# Tuning a minibinder against ApaG

The target is the bacterial protein ApaG. Its binding site spans several beta strands and a neighbouring loop, offering both exposed backbone and patches of nonpolar side chains.

Target sequence: MSGRVRALKVEVKTAFLGEEVKPGGGERYMFAYTVTMENTGTIPARLLGRRWVITDANGKRIEVVGEGVVGEHPYLRPGEAFQYTSSAAIETPVGSMHGSYQMVADDGVPFDAPIEPFSLAIPRNKLH

The starting minibinder, 83 residues long: RRRPPFPDPSPAVVIDVRRGRARLTLALAGEVFVLRIRIRRRGDPAAPATLTYRIPPRLRRALRNPVYRRFLRVVLRELARRR

The predicted pose of the binder on its target:
Amino acid sequence: MSGRVRALKVEVKTAFLGEEVKPGGGERYMFAYTVTMENTGTIPARLLGRRWVITDANGKRIEVVGEGVVGEHPYLRPGEAFQYTSSAAIETPVGSMHGSYQMVADDGVPFDAPIEPFSLAIPRNKLH
Amino acid sequence: RRRPPFPDPSPAVVIDVRRGRARLTLALAGEVFVLRIRIRRRGDPAAPATLTYRIPPRLRRALRNPVYRRFLRVVLRELARRR
């Protein structure tokens, strides 16, 4: 007999997309983030939602909560992976993101998959 | 019921990869685009794959925005390097 394991491995890569001018003026720095998630547990699970916390260099914090990701609710069997790319904006050339995915396993048990903090930063040659 | 909204902020993409092909569903400026890609891998596993695709005129117009153009470039680079 083996116990049920509910686990999702999350990896994130980022890339700077450029600057935009906000409505009403001021700058924002756009970043792409590519998420790879893999079911490392022993039971299938479905993604229900996401929570992101985005923090800029001035300490301004924005929380984004939503259903699904990119219009989908991925269903992952053990060993299966899902990848998507989305974007985020911050008002400073550096900042950070972290969060979680809200999952439900096939046995009806909900669990969160943490997203470890990562940096958003423009390329070093533009920080001079 | 028309079409489901794409709830995430633009730009965003979902990539569906099948044997030798990928379908990208892109959300740019509140619109959705599909880009179909052929993927050819060479014998060297360290080399990135060759991607073949045509950009439809509607998508080409959206890519006048340099942020969206760079977003697509990032996505294609990651797809070519993926194992």

All structures here are computed, and each effect on binding is a prediction drawn from the modelled interface, not a measurement.

At the start, the binder meets the target through an early loop, its first strand and its second helix. Each step mutates the incumbent, the best design so far, and mutated positions always belong to the binder.

## D to Y at position 8, R to E at position 82

Is binding gained or reduced with Y8 and E82? Reduced, the prediction says. The binder's loop residue D8 has no lasting contact here, while its R82 hydrogen-bonds to target Q83. The variant cannot be placed reliably, so its contacts cannot show which mutation is responsible. The starting design stays.

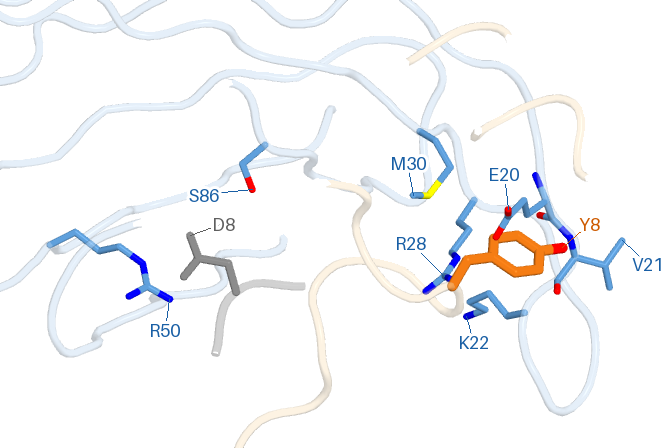
D (gray) to Y (orange) at position 8, overlaid on the earlier pose, with target residues including M30, R50 and S86 in blue. Throughout, dashed lines are the polar contacts of just the one model drawn; only those that persist from model to model count as bonds in the text.

## F to S at position 6, S to E at position 10

What is the expected outcome of S6 and E10? Probably unchanged binding. In the binder's loop, F6 rests on target V70, whereas the small S6 only grazes target V64 and V65. Position 10 bonds to target S87 through its backbone, which glutamate can do as well as serine. Neither mutation is kept.

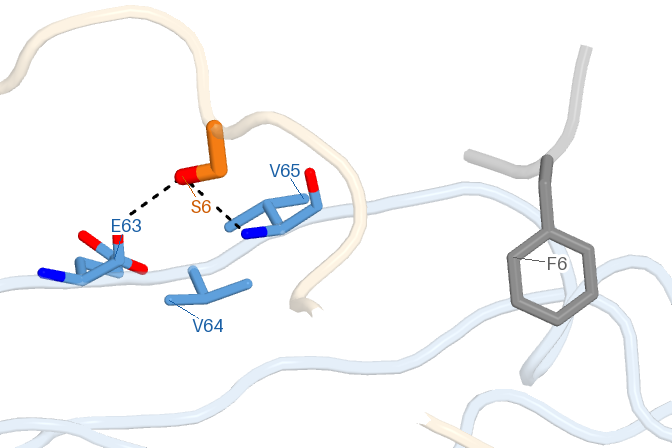
F to S at position 6, with the old binder overlaid on the new pose, near target E63, V64 and V65.

## P to D at position 7, V to I at position 67

Would a variant with D7 and I67 lose grip on the target? No, its grip is predicted to tighten. Proline 7 has no regular partner, but aspartate forms a salt bridge with target R50, and binder F6 now reaches target G71. On the helix, I67 keeps target L17 and M30 and trades E20 for G18. The new charge pair is a plausible cause, though this step cannot separate the mutations. Both are carried forward.

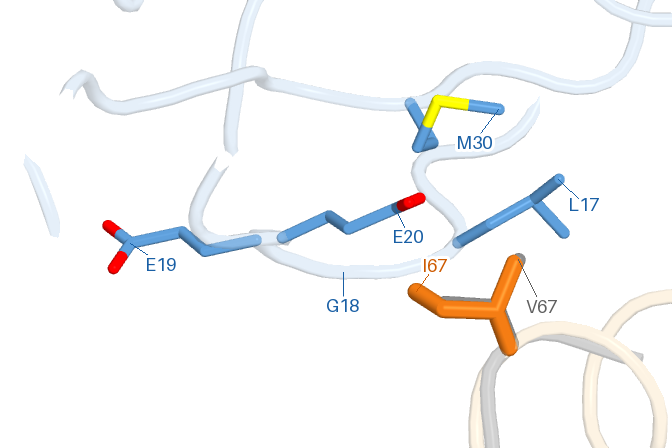
V to I at position 67, beside target L17, G18, E20 and M30.

## I to Y at position 67

Is binding gained or reduced with Y67? It is predicted to be reduced. Isoleucine fits against target L17, G18 and M30, while the tyrosine variant has no dependable placement. A long ring with a polar tip may be too bulky for this spot. I67 stays.

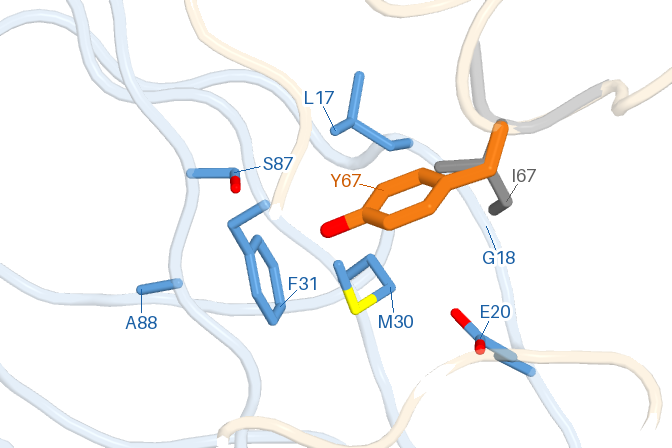
I to Y at position 67, overlaid on the earlier pose, near target L17, E20 and M30.

## I to V at position 67, Y to R at position 68

What should be expected of V67 and R68? Probably much the same binding. Valine covers target L17, G18 and M30 as isoleucine does, and neither residue at helix position 68 engages the target. This suggests that D7 accounts for the earlier gain. The incumbent is retained.

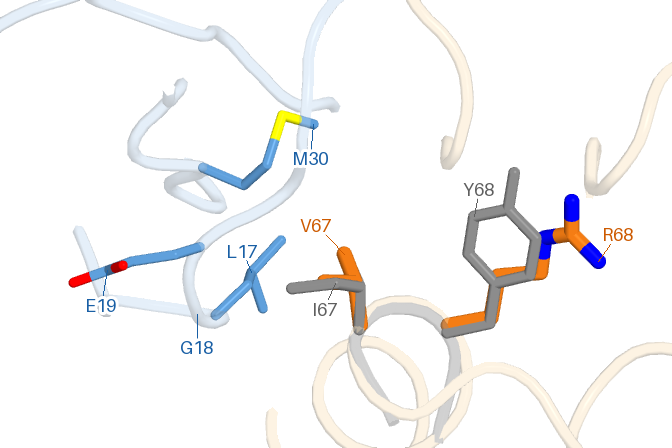
I to V at position 67 and Y to R at position 68, with target L17, G18 and M30.

## D to W at position 8, A to Y at position 12, F to T at position 71

Would a variant with W8, Y12 and T71 lose grip? Yes, its predicted grip loosens greatly. In the incumbent, D8 now forms a salt bridge with target R50, touches target V70 and hydrogen-bonds to that residue's backbone. Binder A12 sits against target S86, and binder F71 spans target L17, A32, T85 and S86. The variant finds no reliable pose. Lost charge, crowding and a missing aromatic ring could each contribute, and all three mutations are dropped.

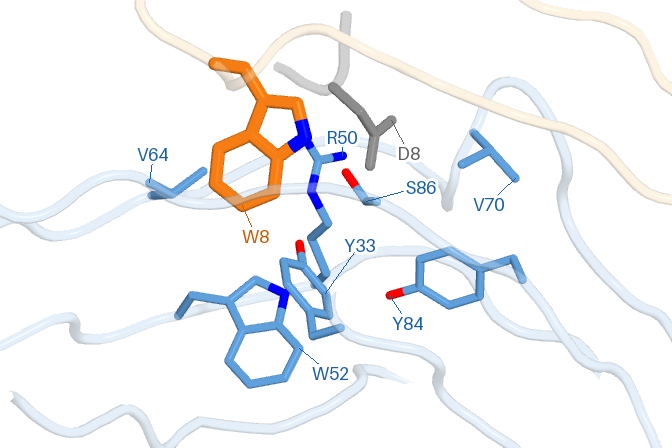
D to W at position 8, overlaid on the earlier pose, near target R50, W52 and V70.

## V to Y at position 14

Is binding gained or reduced with Y14? Gained, according to the prediction. On the binder's strand, valine meets target V70 and E72. Tyrosine keeps both and reaches target F82, so the larger ring probably fills this partly aromatic patch better. Y14 joins the incumbent.

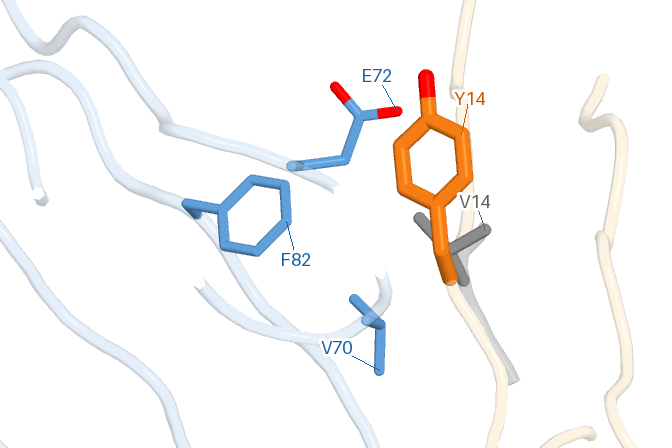
V to Y at position 14, beside target V70, E72 and F82.

## V to A at position 13, Y to F at position 14, I to V at position 55

What is the expected outcome of A13, F14 and V55? Probably much improved binding. Alanine gives up valine's side-chain contact with target T85 but keeps the backbone hydrogen bond to it. F14, lacking tyrosine's hydroxyl, holds target V70, E72 and F82 and adds Y84. Loop position 55 stays out of the interface.

Elsewhere, binder D8 gains target V69 and binder I67 gains target E20. A smaller residue at 13 may let the strand settle more snugly, though this step alone cannot assign credit. All three mutations are carried forward.

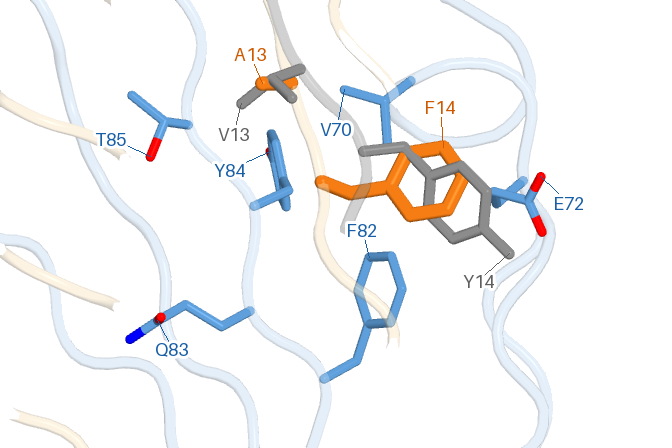
Y to F at position 14 and V to A at position 13, with target V70, F82, Y84 and T85.

## A to V at position 13

Would restoring V13 cost the binder its grip? Yes, the modelled grip loosens sharply. Valine keeps the backbone bond and again presses on target T85, yet binder F14 loses target Y84 and binder D8 loses target V69. This lone mutation shows that alanine matters, perhaps because a branched side chain props its neighbours away from the target. An added contact need not be a benefit. A13 stays.

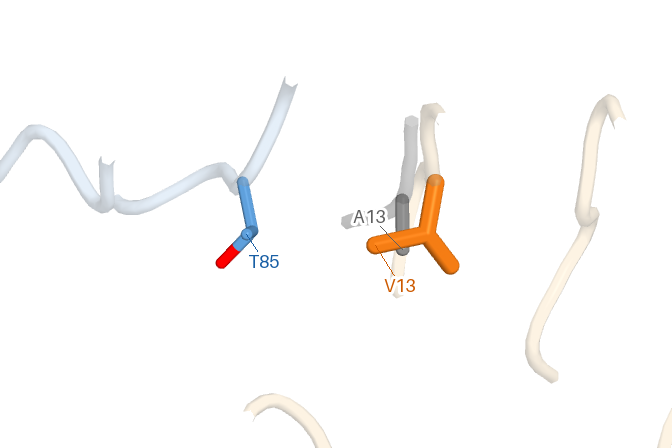
A to V at position 13, beside target T85.

## I to V at position 67

Is binding gained or reduced with V67 alone? Neither; predicted binding is about the same. The shorter side chain lets go of target E20 but still covers L17, G18 and M30, so the E20 contact appears dispensable. The incumbent keeps I67.

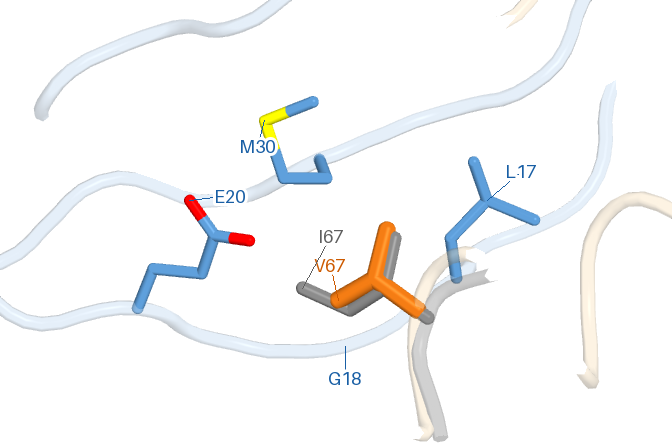
I to V at position 67, beside target L17, G18, E20 and M30.

## F to V at position 6, A to L at position 13, F to D at position 14

What is the expected outcome of V6, L13 and D14? Probably greatly diminished binding. D14 loses target F82 and Y84 and puts a negative charge near target E72. L13 keeps the backbone bond and leans on target T85, while position 6 moves from target V70 to I62. The binder shifts, and its D8 leaves target V69 and V70. Charge repulsion and extra bulk at 13 are both plausible causes. The variant is discarded.

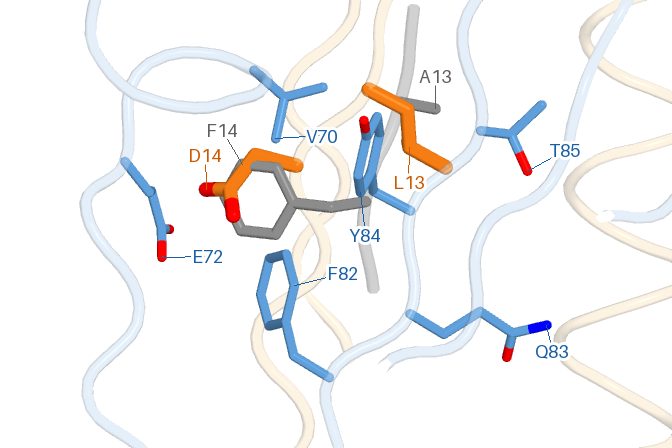
F to D at position 14 and A to L at position 13, with target E72, F82, Y84 and T85.

## A to L at position 13, F to P at position 14, I to V at position 67

Would a variant with L13, P14 and V67 lose grip? Yes, a far looser grip is predicted. L13 loses the backbone bond to target T85, P14 retains only target V70, and V67 releases target E20. In the shifted pose, binder D8 leaves target V69 and V70, and binder D16 approaches the like-charged target E72. Proline suits strands poorly and, together with leucine, may disrupt the pairing. The incumbent stands.

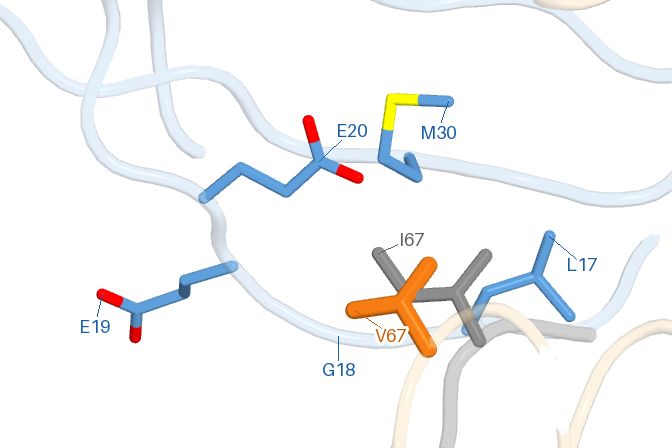
I to V at position 67, with target L17, G18, E19, E20 and M30.

## S to M at position 10, A to V at position 13

Is binding gained or reduced with M10 and V13? Greatly reduced, by prediction. Methionine exchanges the backbone bond to target S87 for contact with target M30, S87, A88 and A89, and V13 again leans on target T85. The pose moves, parting binder F6 from target V70 and binder D8 from target R50 and V69. Valine alone is already costly, so it could explain the loss. Neither is kept.

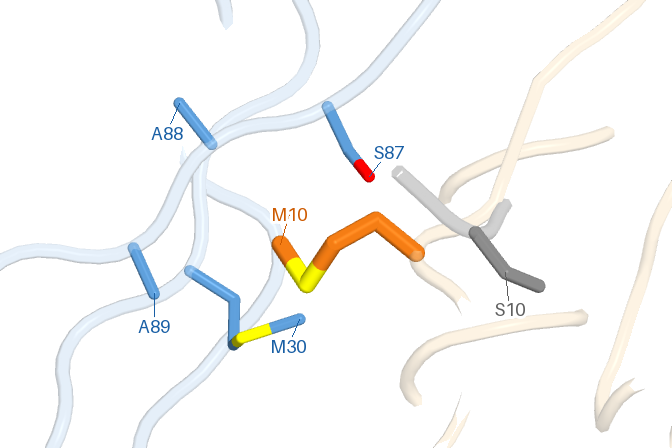
S to M at position 10, beside target M30, S87, A88 and A89.

## F to Y at position 6, A to L at position 13

What should be expected of Y6 and L13? Probably much weaker binding. Y6 loses phenylalanine's contact with target V70. L13 only brushes target V70 and T85, without the backbone bond, and binder D8 comes away from target V69 and V70. This fits a size limit at 13, although tyrosine may share the blame. The incumbent is unchanged.

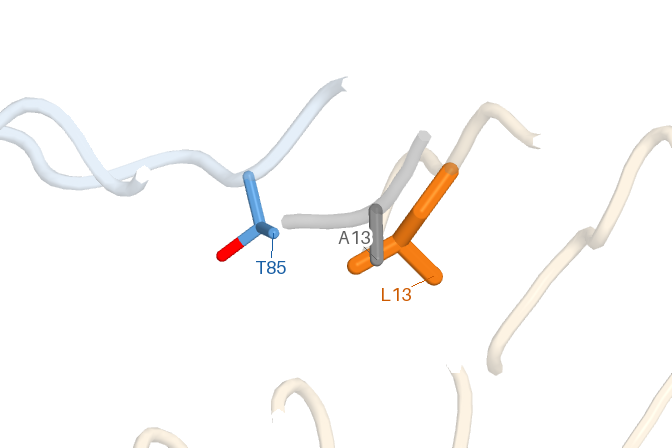
A to L at position 13, beside target T85.

## A to T at position 13, I to L at position 15, F to G at position 71

Would a variant with T13, L15 and G71 lose grip? Yes, its computed grip loosens greatly. In the incumbent, A13 bonds to the backbone of target T85, I15 skims target Q83, and F71 covers target L17, A32, T85 and S86. No trustworthy pose emerges for the variant. Threonine is branched like valine, and glycine removes the ring and tends to weaken helices, so either could be at fault. None is carried forward.

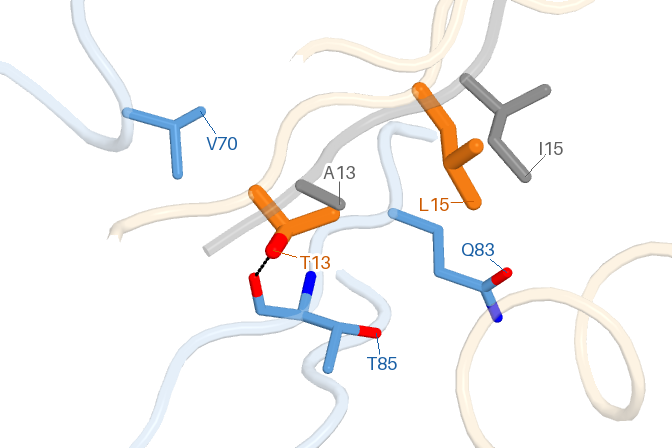
A to T at position 13 and I to L at position 15, with target V70, Q83 and T85.

## S to M at position 10, I to V at position 67

Is binding gained or reduced with M10 and V67? Neither; the prediction is about level. M10 again swaps its backbone bond for contact with target M30, S87, A88 and A89, while V67 keeps isoleucine's partners. Binder R82 gains a hydrogen bond to target Q83, but binder D8 loses target R50, V69 and its bond to the V70 backbone. These changes may cancel, which points to V13 in the earlier pairing with methionine. The incumbent stays.

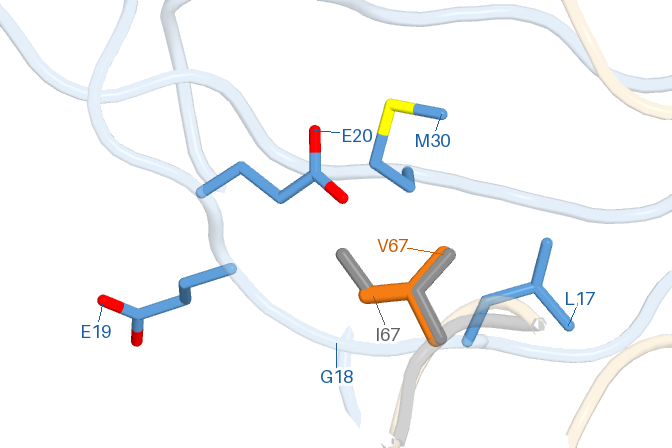
I to V at position 67, near target L17, G18, E20 and M30.

## R to M at position 1, I to V at position 67

What is the expected outcome of M1 and V67? Probably unchanged binding. Neither residue at the binder's tip holds the target, and V67 here maintains target L17, G18, E20 and M30. Valine and isoleucine again look interchangeable. Neither mutation is adopted.

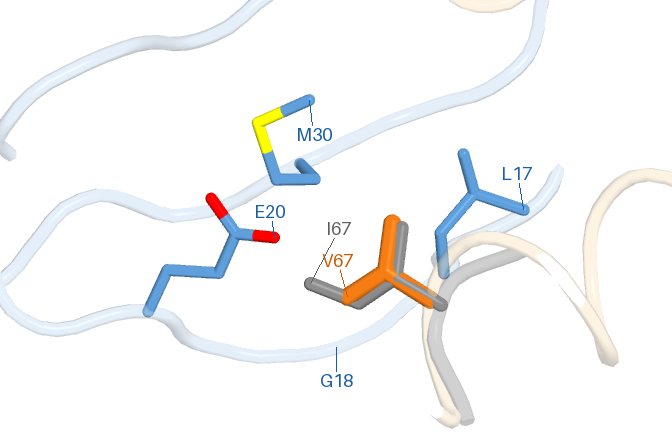
I to V at position 67, alongside target L17, E20 and M30.

## P to S at position 11, F to V at position 14

Would a variant with S11 and V14 lose grip? Yes, its grip is expected to loosen. In the loop, serine preserves the hydrogen bonds to target S87 but lacks proline's close fit against it. V14 holds target V70 and F82 while losing E72 and Y84, and binder D8 leaves target V69 and V70. Thinner packing at either position could explain the decline. The incumbent remains.

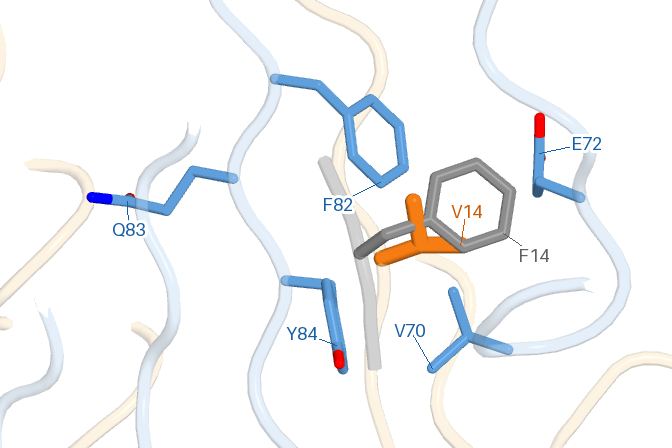
F to V at position 14, with target V70, E72, F82 and Y84.

## The resulting design

The best design carries D7, A13, F14, V55 and I67. It is predicted to bind far better than the start, and its interface is modelled with confidence.

Its sequence: RRRPPFDDPSPAAFIDVRRGRARLTLALAGEVFVLRIRIRRRGDPAAPATLTYRVPPRLRRALRNPIYRRFLRVVLRELARRR

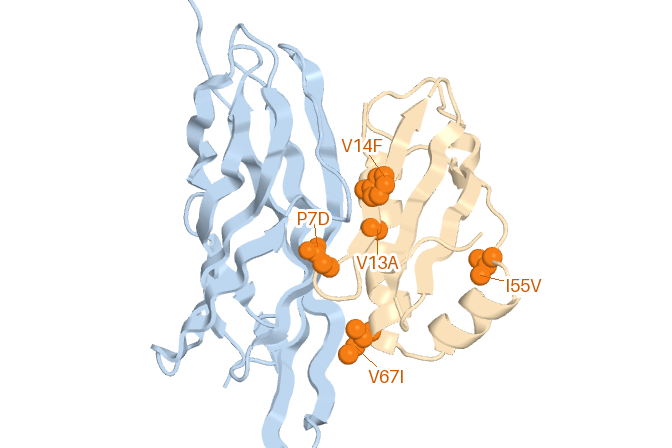
The whole complex, with the target pale blue, the binder pale orange and side chains that differ from the start as orange spheres.

## What ApaG wants from a binder

The predictions favor a binder whose backbone pairs with target T85 and S87, through positions 13 and 11. Position 13 does best as alanine: every variant that enlarges it fares far worse, although only valine is tested alone. Position 14 favors an aromatic ring, with phenylalanine reaching target V70, E72, F82 and Y84.

Around that strand, the favored design sets acidic residues at 7 and 8 against target R50. Its helix offers isoleucine at 67, where valine serves equally, to target L17 and M30, and phenylalanine at 71 to the face of the sheet. The evidence for 7, 8 and 71 comes only from combined mutations.

The predictions argue against extra bulk at 13 and tyrosine at 67. Less directly, they also argue against aspartate or proline at 14, large aromatics at 8, and removing the ring at 71.